The target is a type I restriction modification DNA specificity domain-containing protein from Lachnospiraceae, possibly just one domain of it: MGHLINERKESITLTNEDANVNYIGLENIEARTGRVVSFLPKQGDEIKSTCKCFYKGDILYGRLRPNLNKVYYNDRFNEGVCTTEILVLTPILDMVNPIYLSELLRTEIINKRIAALIKGAALPRVAMSDLKQLLLPIPSLQKQNDIAKEILKKRKELEEHIRLAQQIPIDIDTYITTTYR

The starting design is a 68-residue minibinder: RPLTINVIRRRRRDEDLEAELRRLLKKYKSEMTKNQAETFEEFFYLFMESDDDDDGGEDEEIYFYNLN

Backbone model:
Amino acid sequence: MGHLINERKESITLTNEDANVNYIGLENIEARTGRVVSFLPKQGDEIKSTCKCFYKGDILYGRLRPNLNKVYYNDRFNEGVCTTEILVLTPILDMVNPIYLSELLRTEIINKRIAALIKGAALPRVAMSDLKQLLLPIPSLQKQNDIAKEILKKRKELEEHIRLAQQIPIDIDTYITTTYR
Amino acid sequence: RPLTINVIRRRRRDEDLEAELRRLLKKYKSEMTKNQAETFEEFFYLFMESDDDDDGGEDEEIYFYNLN
């Protein structure tokens, strides 16, 4: 049934001949914001296990301990690979706006519903079949597009506030060091 | 096991949201898991109680789909 998404099942094992690989692990997806953080390209031999492939437009859903709320919509990398602890979702664009869907999956409501499906395990993992059970509110595509525009506006504000906050420690360092000239 | 539920918010009607929710849950009872019903209920109230402005005065429609 792929009414809203398909799973991308493409995999690869990298070698030392693969350089500057766009690798996304769970540590690279910021909880609750879906921002990519602490990203550095990797050499292929640094990645010792099979990876899943992803491309621009995919949603990377962190399946391990879903309460961590790690969902990333990839509009940044043309291609890359990720840990098998991520489900790679390909939105069906006739049905869903990817930005709307990724933010919906990141909501506390959906996060709680997913957690309820997989309770009881020490290392709970979401399967694709668990995700396929989710019942999601899907307005018209035009309404989704309007919502996505507002989301993007808010996300742009988020990035600017982060940039400004990151500048403050730099300004303090500069102030102190110039004070001793 | 596709599941599709159509919900309409009537702008000018006096609505008993609890009765409408019960009607929809009863209508789809055999097609929903407990988790799906709980998810539907939470979003149902969010959608029906939304003050999103629709200056056109038109009923607003939303569908619920599973990802399946």
């Amino acid at each position: 049934m792929g009414h809203l998404i398909n799973e991308r099942k493409e995999s690869i094992t990298l070698t030392n001949e693969d350089a500057n690989v766009n690798y996304i692990g769970l540590e690279n997806i910021e909880a609750r914001t879906g921002r990519v953080v602490s990203f550095l390209p990797k050499q292929g031999d640094e990645i010792k296990s099979t990876c899943k492939c992803f491309y621009k437009g995919d949603i990377l859903y962190g399946r391990l301990r879903p309460n961590l709320n790690k969902v990333y919509y990839n509009d940044r990398f043309n291609e890359g690979v990720c840990t098998t602890e991520i489900l790679v979702l390909t939105p069906i664009l006739d049905m869903v706006n990817p930005i709307y869907l990724s933010e919906l999956l990141r909501t506390e409501i959906i996060n709680k519903r997913i957690a309820a499906l997989i309770k009881g395990a020490a290392l709970p993992r979401v399967a694709m079949s668990d995700l396929k059970q989710l019942l999601l509110p899907i307005p018209s595509l035009q309404k989704q597009n309007d919502i996505a525009k507002e989301i993007l506006k808010k996300r742009k504000e988020l990035e600017e506030h982060i940039r400004l906050a990151q500048q403050i420690p730099i300004d303090i360092d500069t102030y102190i060091t110039t004070t001793y000239r | 096991r596709p599941l599709t539920i159509n919900v309409i918010r009537r702008r000018r009607r006096d609505e008993d949201l609890e009765a409408e929710l019960r009607r929809l849950l009863k209508k789809y009872k055999s097609e929903m898991t407990k988790n799906q019903a709980e998810t539907f209920e939470e979003f149902f109230y969010l959608f029906m109680e939304s003050d999103d402005d629709d200056d056109g005065g038109e009923d607003e429609e939303i569908y619920f789909y599973n990802l399946n």

The site is a largely hydrophobic surface around the target's Leu135–Pro139 segment. The binder's second strand pairs with this segment, while its second helix lies against the target's Ile109, Ile110 and Arg113. Its tail reaches a cluster that includes the target's Leu4, Ile5 and Leu131. Nothing here is measured experimentally: structures and binding effects alike are computational predictions.

## Position 64

With glutamate in place of Phe64, the predicted call is far worse than the starting design, our current lead. The phenyl ring rests on the target's Leu135, Leu136 and Pro137, whereas the mutant has no reliable docking arrangement. Presumably a carboxylate is too costly to bury there.

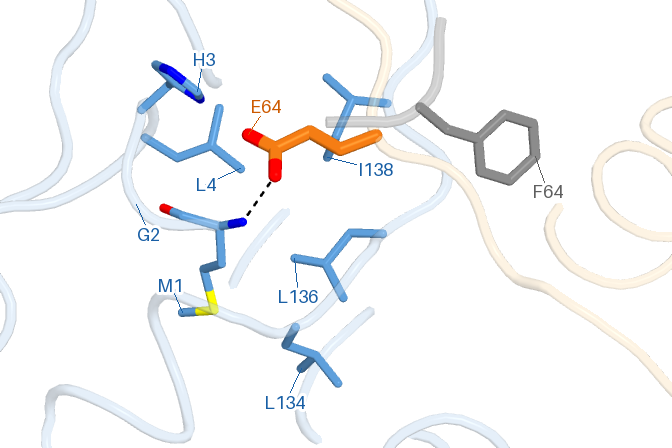
Glutamate in place of Phe64, with target Leu4, Leu134 and Leu136; old side chains are gray, new ones orange and target residues blue. Dashes in these pictures mark polar contacts in a single prediction; the text goes by what most predictions agree on, which may be fewer bonds.

## Position 35

Arginine in place of Asn35 yields a binder predicted to grip less firmly than the current lead. The asparagine hydrogen-bonds to the target's Arg113 backbone and touches its Leu117. The mutant's placement is uncertain, but a long cation seems a poor substitute for a short amide beside another arginine.

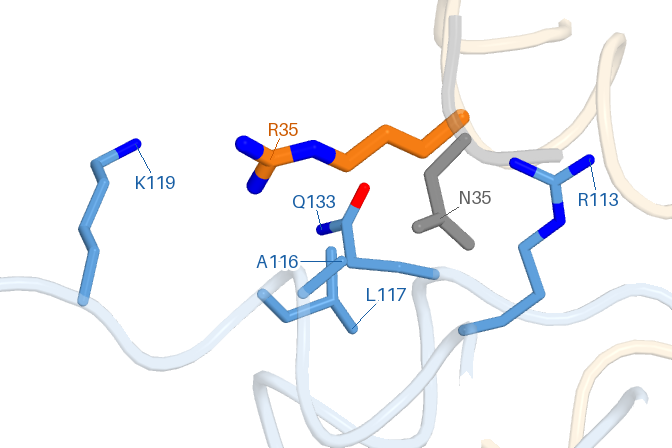
Arginine in place of Asn35, with target Arg113, Ala116 and Leu117.

## Positions 41, 63 and 65

For arginine in place of Glu41, serine in place of Tyr63 and arginine in place of Tyr65, the computed outcome is positive for binding. This mutant becomes the current lead.

Position 41 has no steady target contact either way. Ser63 and Arg65 keep the backbone hydrogen bonds to the target's Ile138 and Leu136, and Arg65 still lies against its Leu4 and Ile138, though no longer Met95. Binder Asn66 gains contact with target Gln133, while binder Glu42 loses its salt bridge to target Arg113 and some packing is lost from binder Phe64 and Leu67. These contacts do not explain the gain, and no single substitution can be credited.

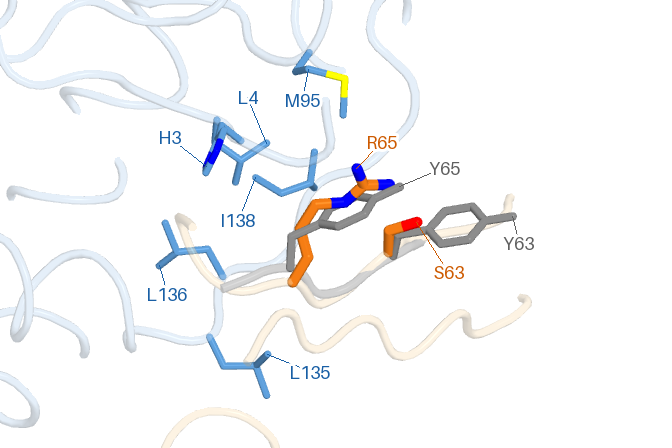
Arginine in place of Tyr65 and serine in place of Tyr63, with target Leu4, Met95, Leu136 and Ile138.

## Position 60

The mutant with arginine in place of Glu60 is predicted to engage the target about as strongly as the current lead, which stays. The glutamate only grazes the target's Lys143, so even putting a like charge nearby appears to cost little.

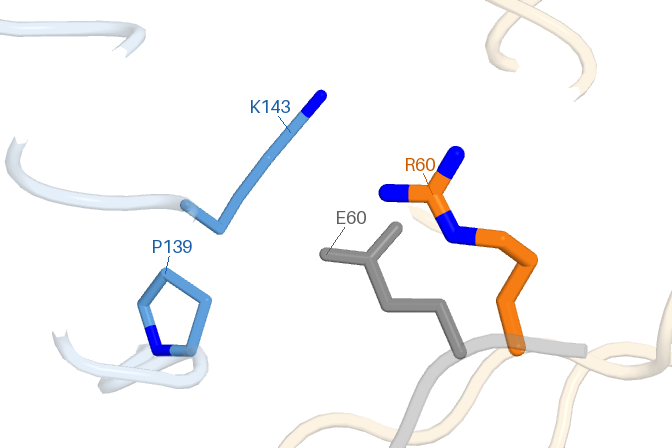
Arginine in place of Glu60, with target Pro139 and Lys143.

## Positions 36, 65 and 67

Alanine in place of Gln36, alanine in place of Arg65 and methionine in place of Leu67 draw a far worse prediction. In the current lead, Gln36 hydrogen-bonds to the target's Gln133 backbone, Arg65 covers its Leu4 and Ile138, and Leu67 nestles among its Leu4, Ile5, Leu131 and Leu136. The mutant does not dock convincingly, and the blame cannot be divided among the substitutions.

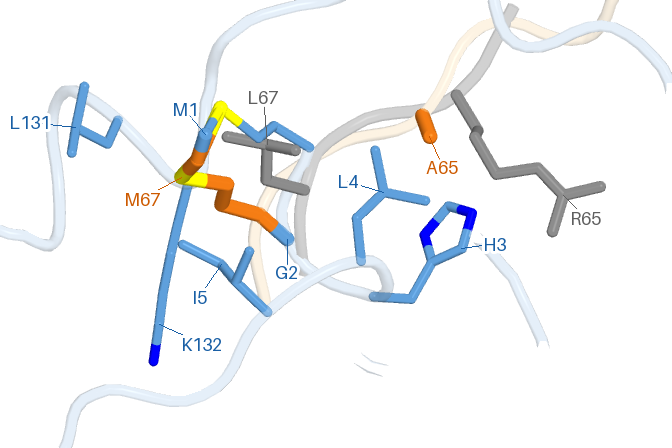
Methionine in place of Leu67 and alanine in place of Arg65, with target Leu4, Ile5, Leu131 and Lys132.

## Position 33

Asparagine in place of Thr33 gives a binder expected to hold about as firmly as the current lead, and is not kept. A glancing contact with the target's Gln133 becomes a hydrogen bond, which may simply replace bonds to water.

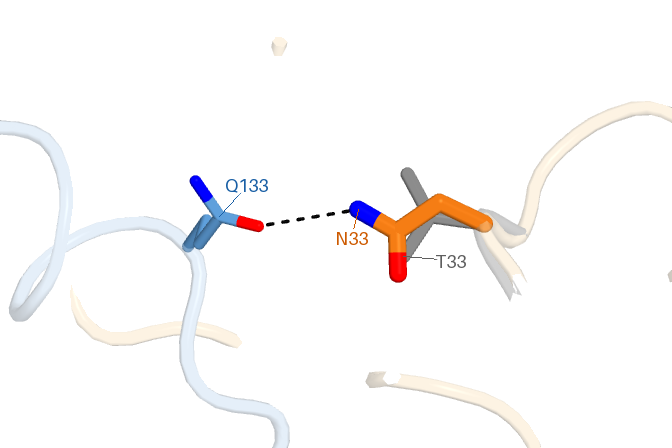
Asparagine in place of Thr33, with target Gln133.

## Position 68

Serine in place of Asn68 computes as essentially flat for binding, leaving the current lead unchanged. Both residues use their backbone to hydrogen-bond with the target's His3 and Lys132, which probably makes the side chain secondary.

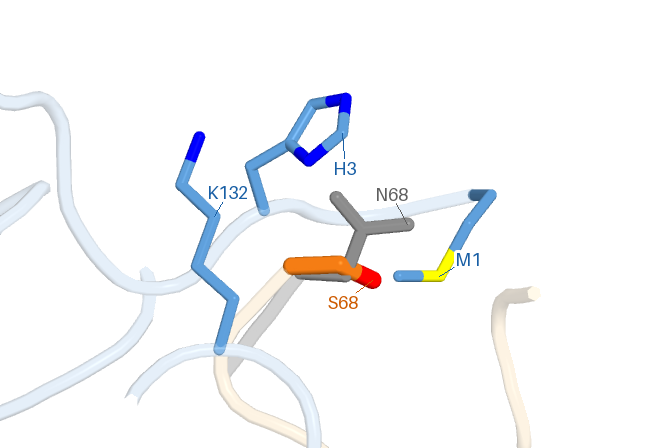
Serine in place of Asn68, with target Met1, His3 and Lys132.

## Position 67

The mutant carrying aspartate in place of Leu67 is modelled as engaging the target far less strongly than the current lead. The leucine sits among the target's Leu4, Ile5, Leu131 and Leu136; with aspartate, no dependable binding mode emerges. A short, charged group would both underfill this greasy pocket and resist burial.

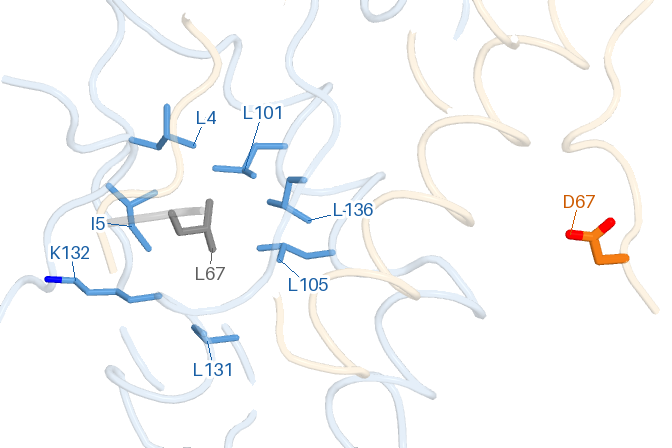
Aspartate in place of Leu67, laid onto the earlier design's pose, with target Leu4, Ile5, Leu131 and Leu136.

## Positions 43, 47 and 62

With arginine in place of Phe43, valine in place of Phe47 and leucine in place of Ile62, the prediction is far worse. Phe43 normally contacts the target's Leu104, Ile109, Ile110 and Pro137, Ile62 covers its Pro137–Pro139, and Phe47 has no steady partner there. The mutant cannot be placed with confidence. I suspect the charge at 43, but it is not tested alone.

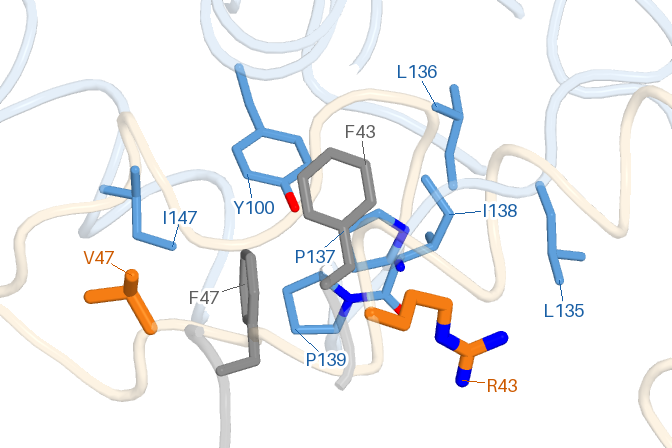
Arginine in place of Phe43 and valine in place of Phe47, laid onto the earlier design's pose, with target Leu135, Pro137 and Ile138.

## Position 66

Leucine in place of Asn66 yields a firmer predicted grip, and this mutant takes over as the current lead. The asparagine touches only the target's Gln133; leucine also reaches its Leu135, plausibly extending the hydrophobic seam. Next door, binder Arg65 picks up target Met95, and binder Leu67 gains target Leu101 and Leu134 while losing a backbone bond to Lys132.

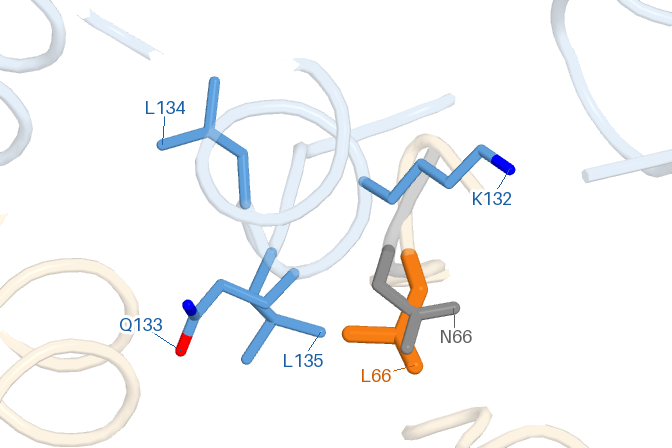
Leucine in place of Asn66, with target Gln133 and Leu135.

## Position 67 again

For tyrosine in place of Leu67, the computed outcome is strongly negative against the current lead. The leucine's pocket now includes the target's Leu101, and the mutant finds no well-defined position on the target. Taken with the aspartate result, this suggests a cavity that suits a nonpolar group of about leucine's size.

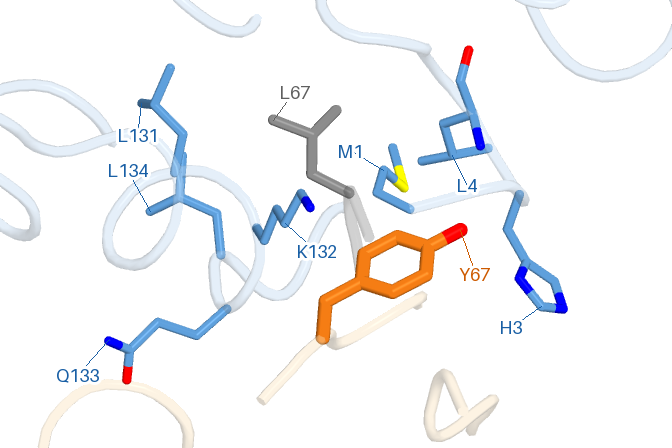
Tyrosine in place of Leu67, laid onto the earlier design's pose, with target Leu4, Leu131 and Leu134.

## Position 62

The mutant with methionine in place of Ile62 is predicted to engage the target more strongly, and becomes the current lead. Both side chains cover the target's Pro137, Ile138 and Pro139. In the tail, binder Asn68 trades packing on target Lys132 for His3, and binder Leu67 loses packing on target Leu134. Flexible methionine may fit the prolines better, though the contacts do not show why.

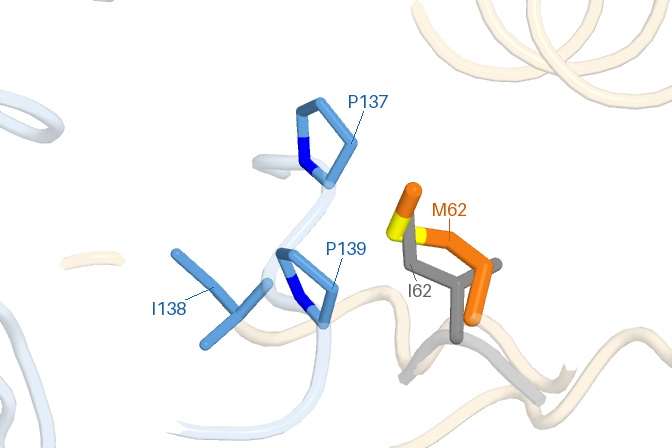
Methionine in place of Ile62, with target Pro137, Ile138 and Pro139.

## Position 36

With histidine in place of Gln36, the predicted call is worse than the current lead. Histidine keeps both the hydrogen bond to the target's Gln133 backbone and the contact with its Leu135, and binder Glu60 even gains a salt bridge to target Lys143. The contacts leave the loss unexplained; perhaps the rigid ring fits less comfortably.

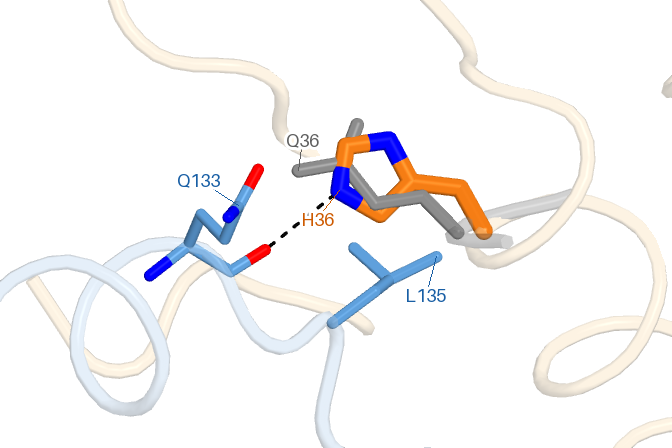
Histidine in place of Gln36, with target Gln133 and Leu135.

## Positions 3, 42 and 65

Valine in place of Leu3, leucine in place of Glu42 and isoleucine in place of Arg65 yield a binder expected to grip far less firmly than the current lead. Val3 and Leu42 only brush the target's Leu135 and Ile109, respectively, where their predecessors pack. Ile65 preserves the strand pairing and adds target Leu4. However, binder Glu38 loses its salt bridge to target Arg113, and the tail loses a backbone bond to target Leu4 and packing on His3. The damage looks distributed, and no one substitution can be singled out.

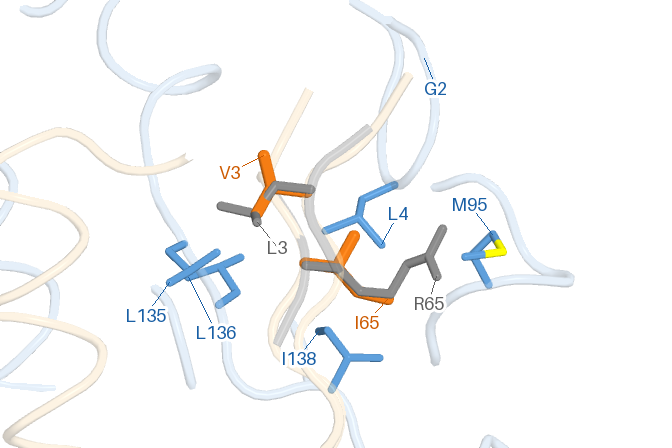
Isoleucine in place of Arg65 and valine in place of Leu3, with target Leu4, Leu135 and Ile138.

## Position 4

Valine in place of the binder's Thr4 computes as neutral for binding and is not kept. The two are similar in shape, and neither holds a steady contact with the target.

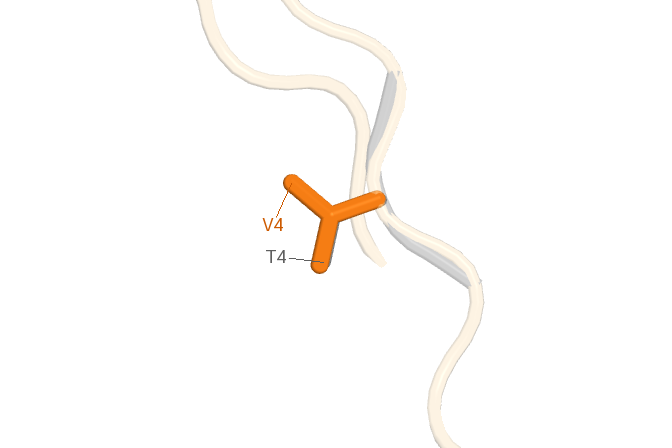
Valine in place of Thr4, with no target residue close enough to draw.

## Position 14

The mutant with glutamate in place of Asp14 is predicted to engage less strongly than the current lead. Neither residue has a steady target contact, and binder Asn68 merely rearranges against the target's His3 and Lys132. The cause is unclear, possibly an effect on the binder's own loop.

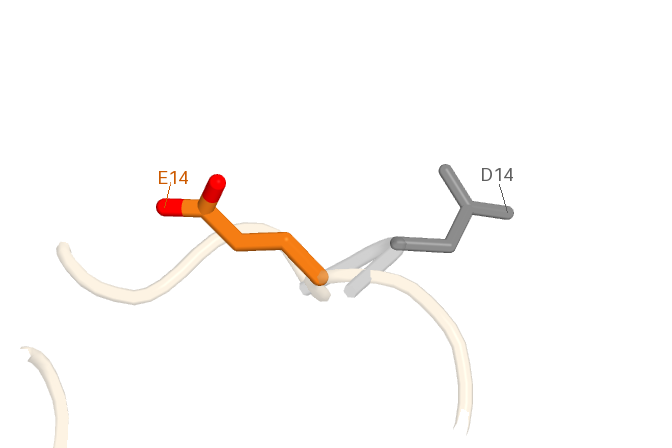
Glutamate in place of Asp14, with no target residue close enough to draw.

## Position 26

For arginine in place of Lys26, the predicted call is no real difference, so the current lead stands. The substitution conserves charge on the first helix, away from the target. A salt bridge appears between binder Glu60 and target Lys143, again without evident benefit.

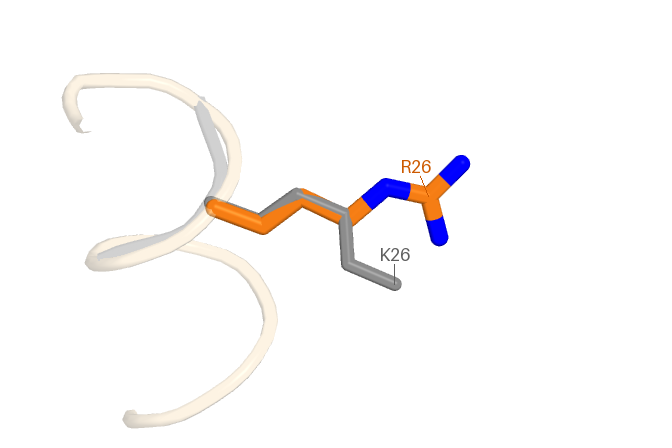
Arginine in place of Lys26, with no target residue close enough to draw.

## Position 63

Glutamate in place of Ser63 leaves the predicted grip about equal to the current lead's, and is not adopted. Binder Leu46 gains contact with target Ile109. Like tyrosine and serine, glutamate bonds to the target's Ile138 through its backbone, which likely explains the tolerance.

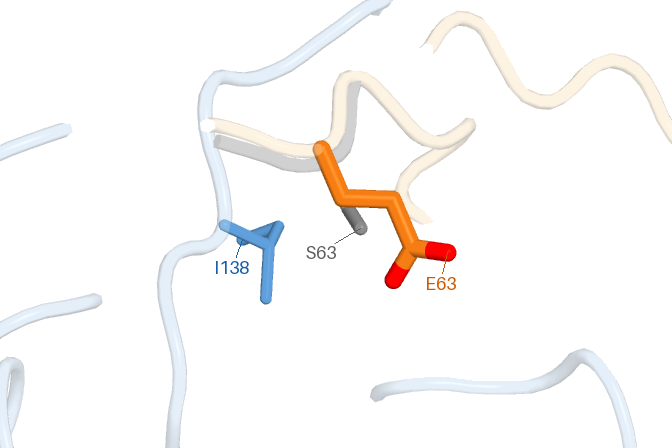
Glutamate in place of Ser63, with target Ile138.

## What the target wants

The best design overall carries Arg41, Met62, Ser63, Arg65 and Leu66. It has a confidently modelled interface and is predicted to bind far better than the start: RPLTINVIRRRRRDEDLEAELRRLLKKYKSEMTKNQAETFREFFYLFMESDDDDDGGEDEEMSFRLLN

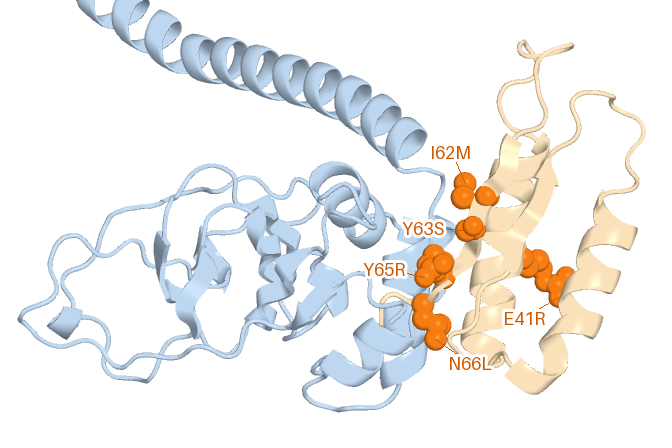
The final complex, with the target pale blue, the binder pale orange and side chains that differ from the start as orange spheres.

The predictions favor a binder strand paired with the target's Leu136–Ile138 backbone and lined with nonpolar side chains: methionine at 62 over the target's prolines, and phenylalanine at 64 and leucine at 66 on its Leu135. Binder Leu67 should fill the pocket by the target's Leu4, Ile5 and Leu131. Arginine serves at 65, while 63 and 68 seem to contribute mainly backbone.

On the binder's helix, they favor the amides Asn35 and Gln36, which bond to target backbone. Phe43 on the hydrophobic patch and Glu38 opposite target Arg113 look worth keeping, though neither is tested alone.

They disfavor acidic residues at 64 or 67, tyrosine at 67, arginine at 35, histidine at 36 and, for unclear reasons, glutamate at 14. Extra polar contacts with the target's Gln133 or Lys143 bring no evident predicted gain.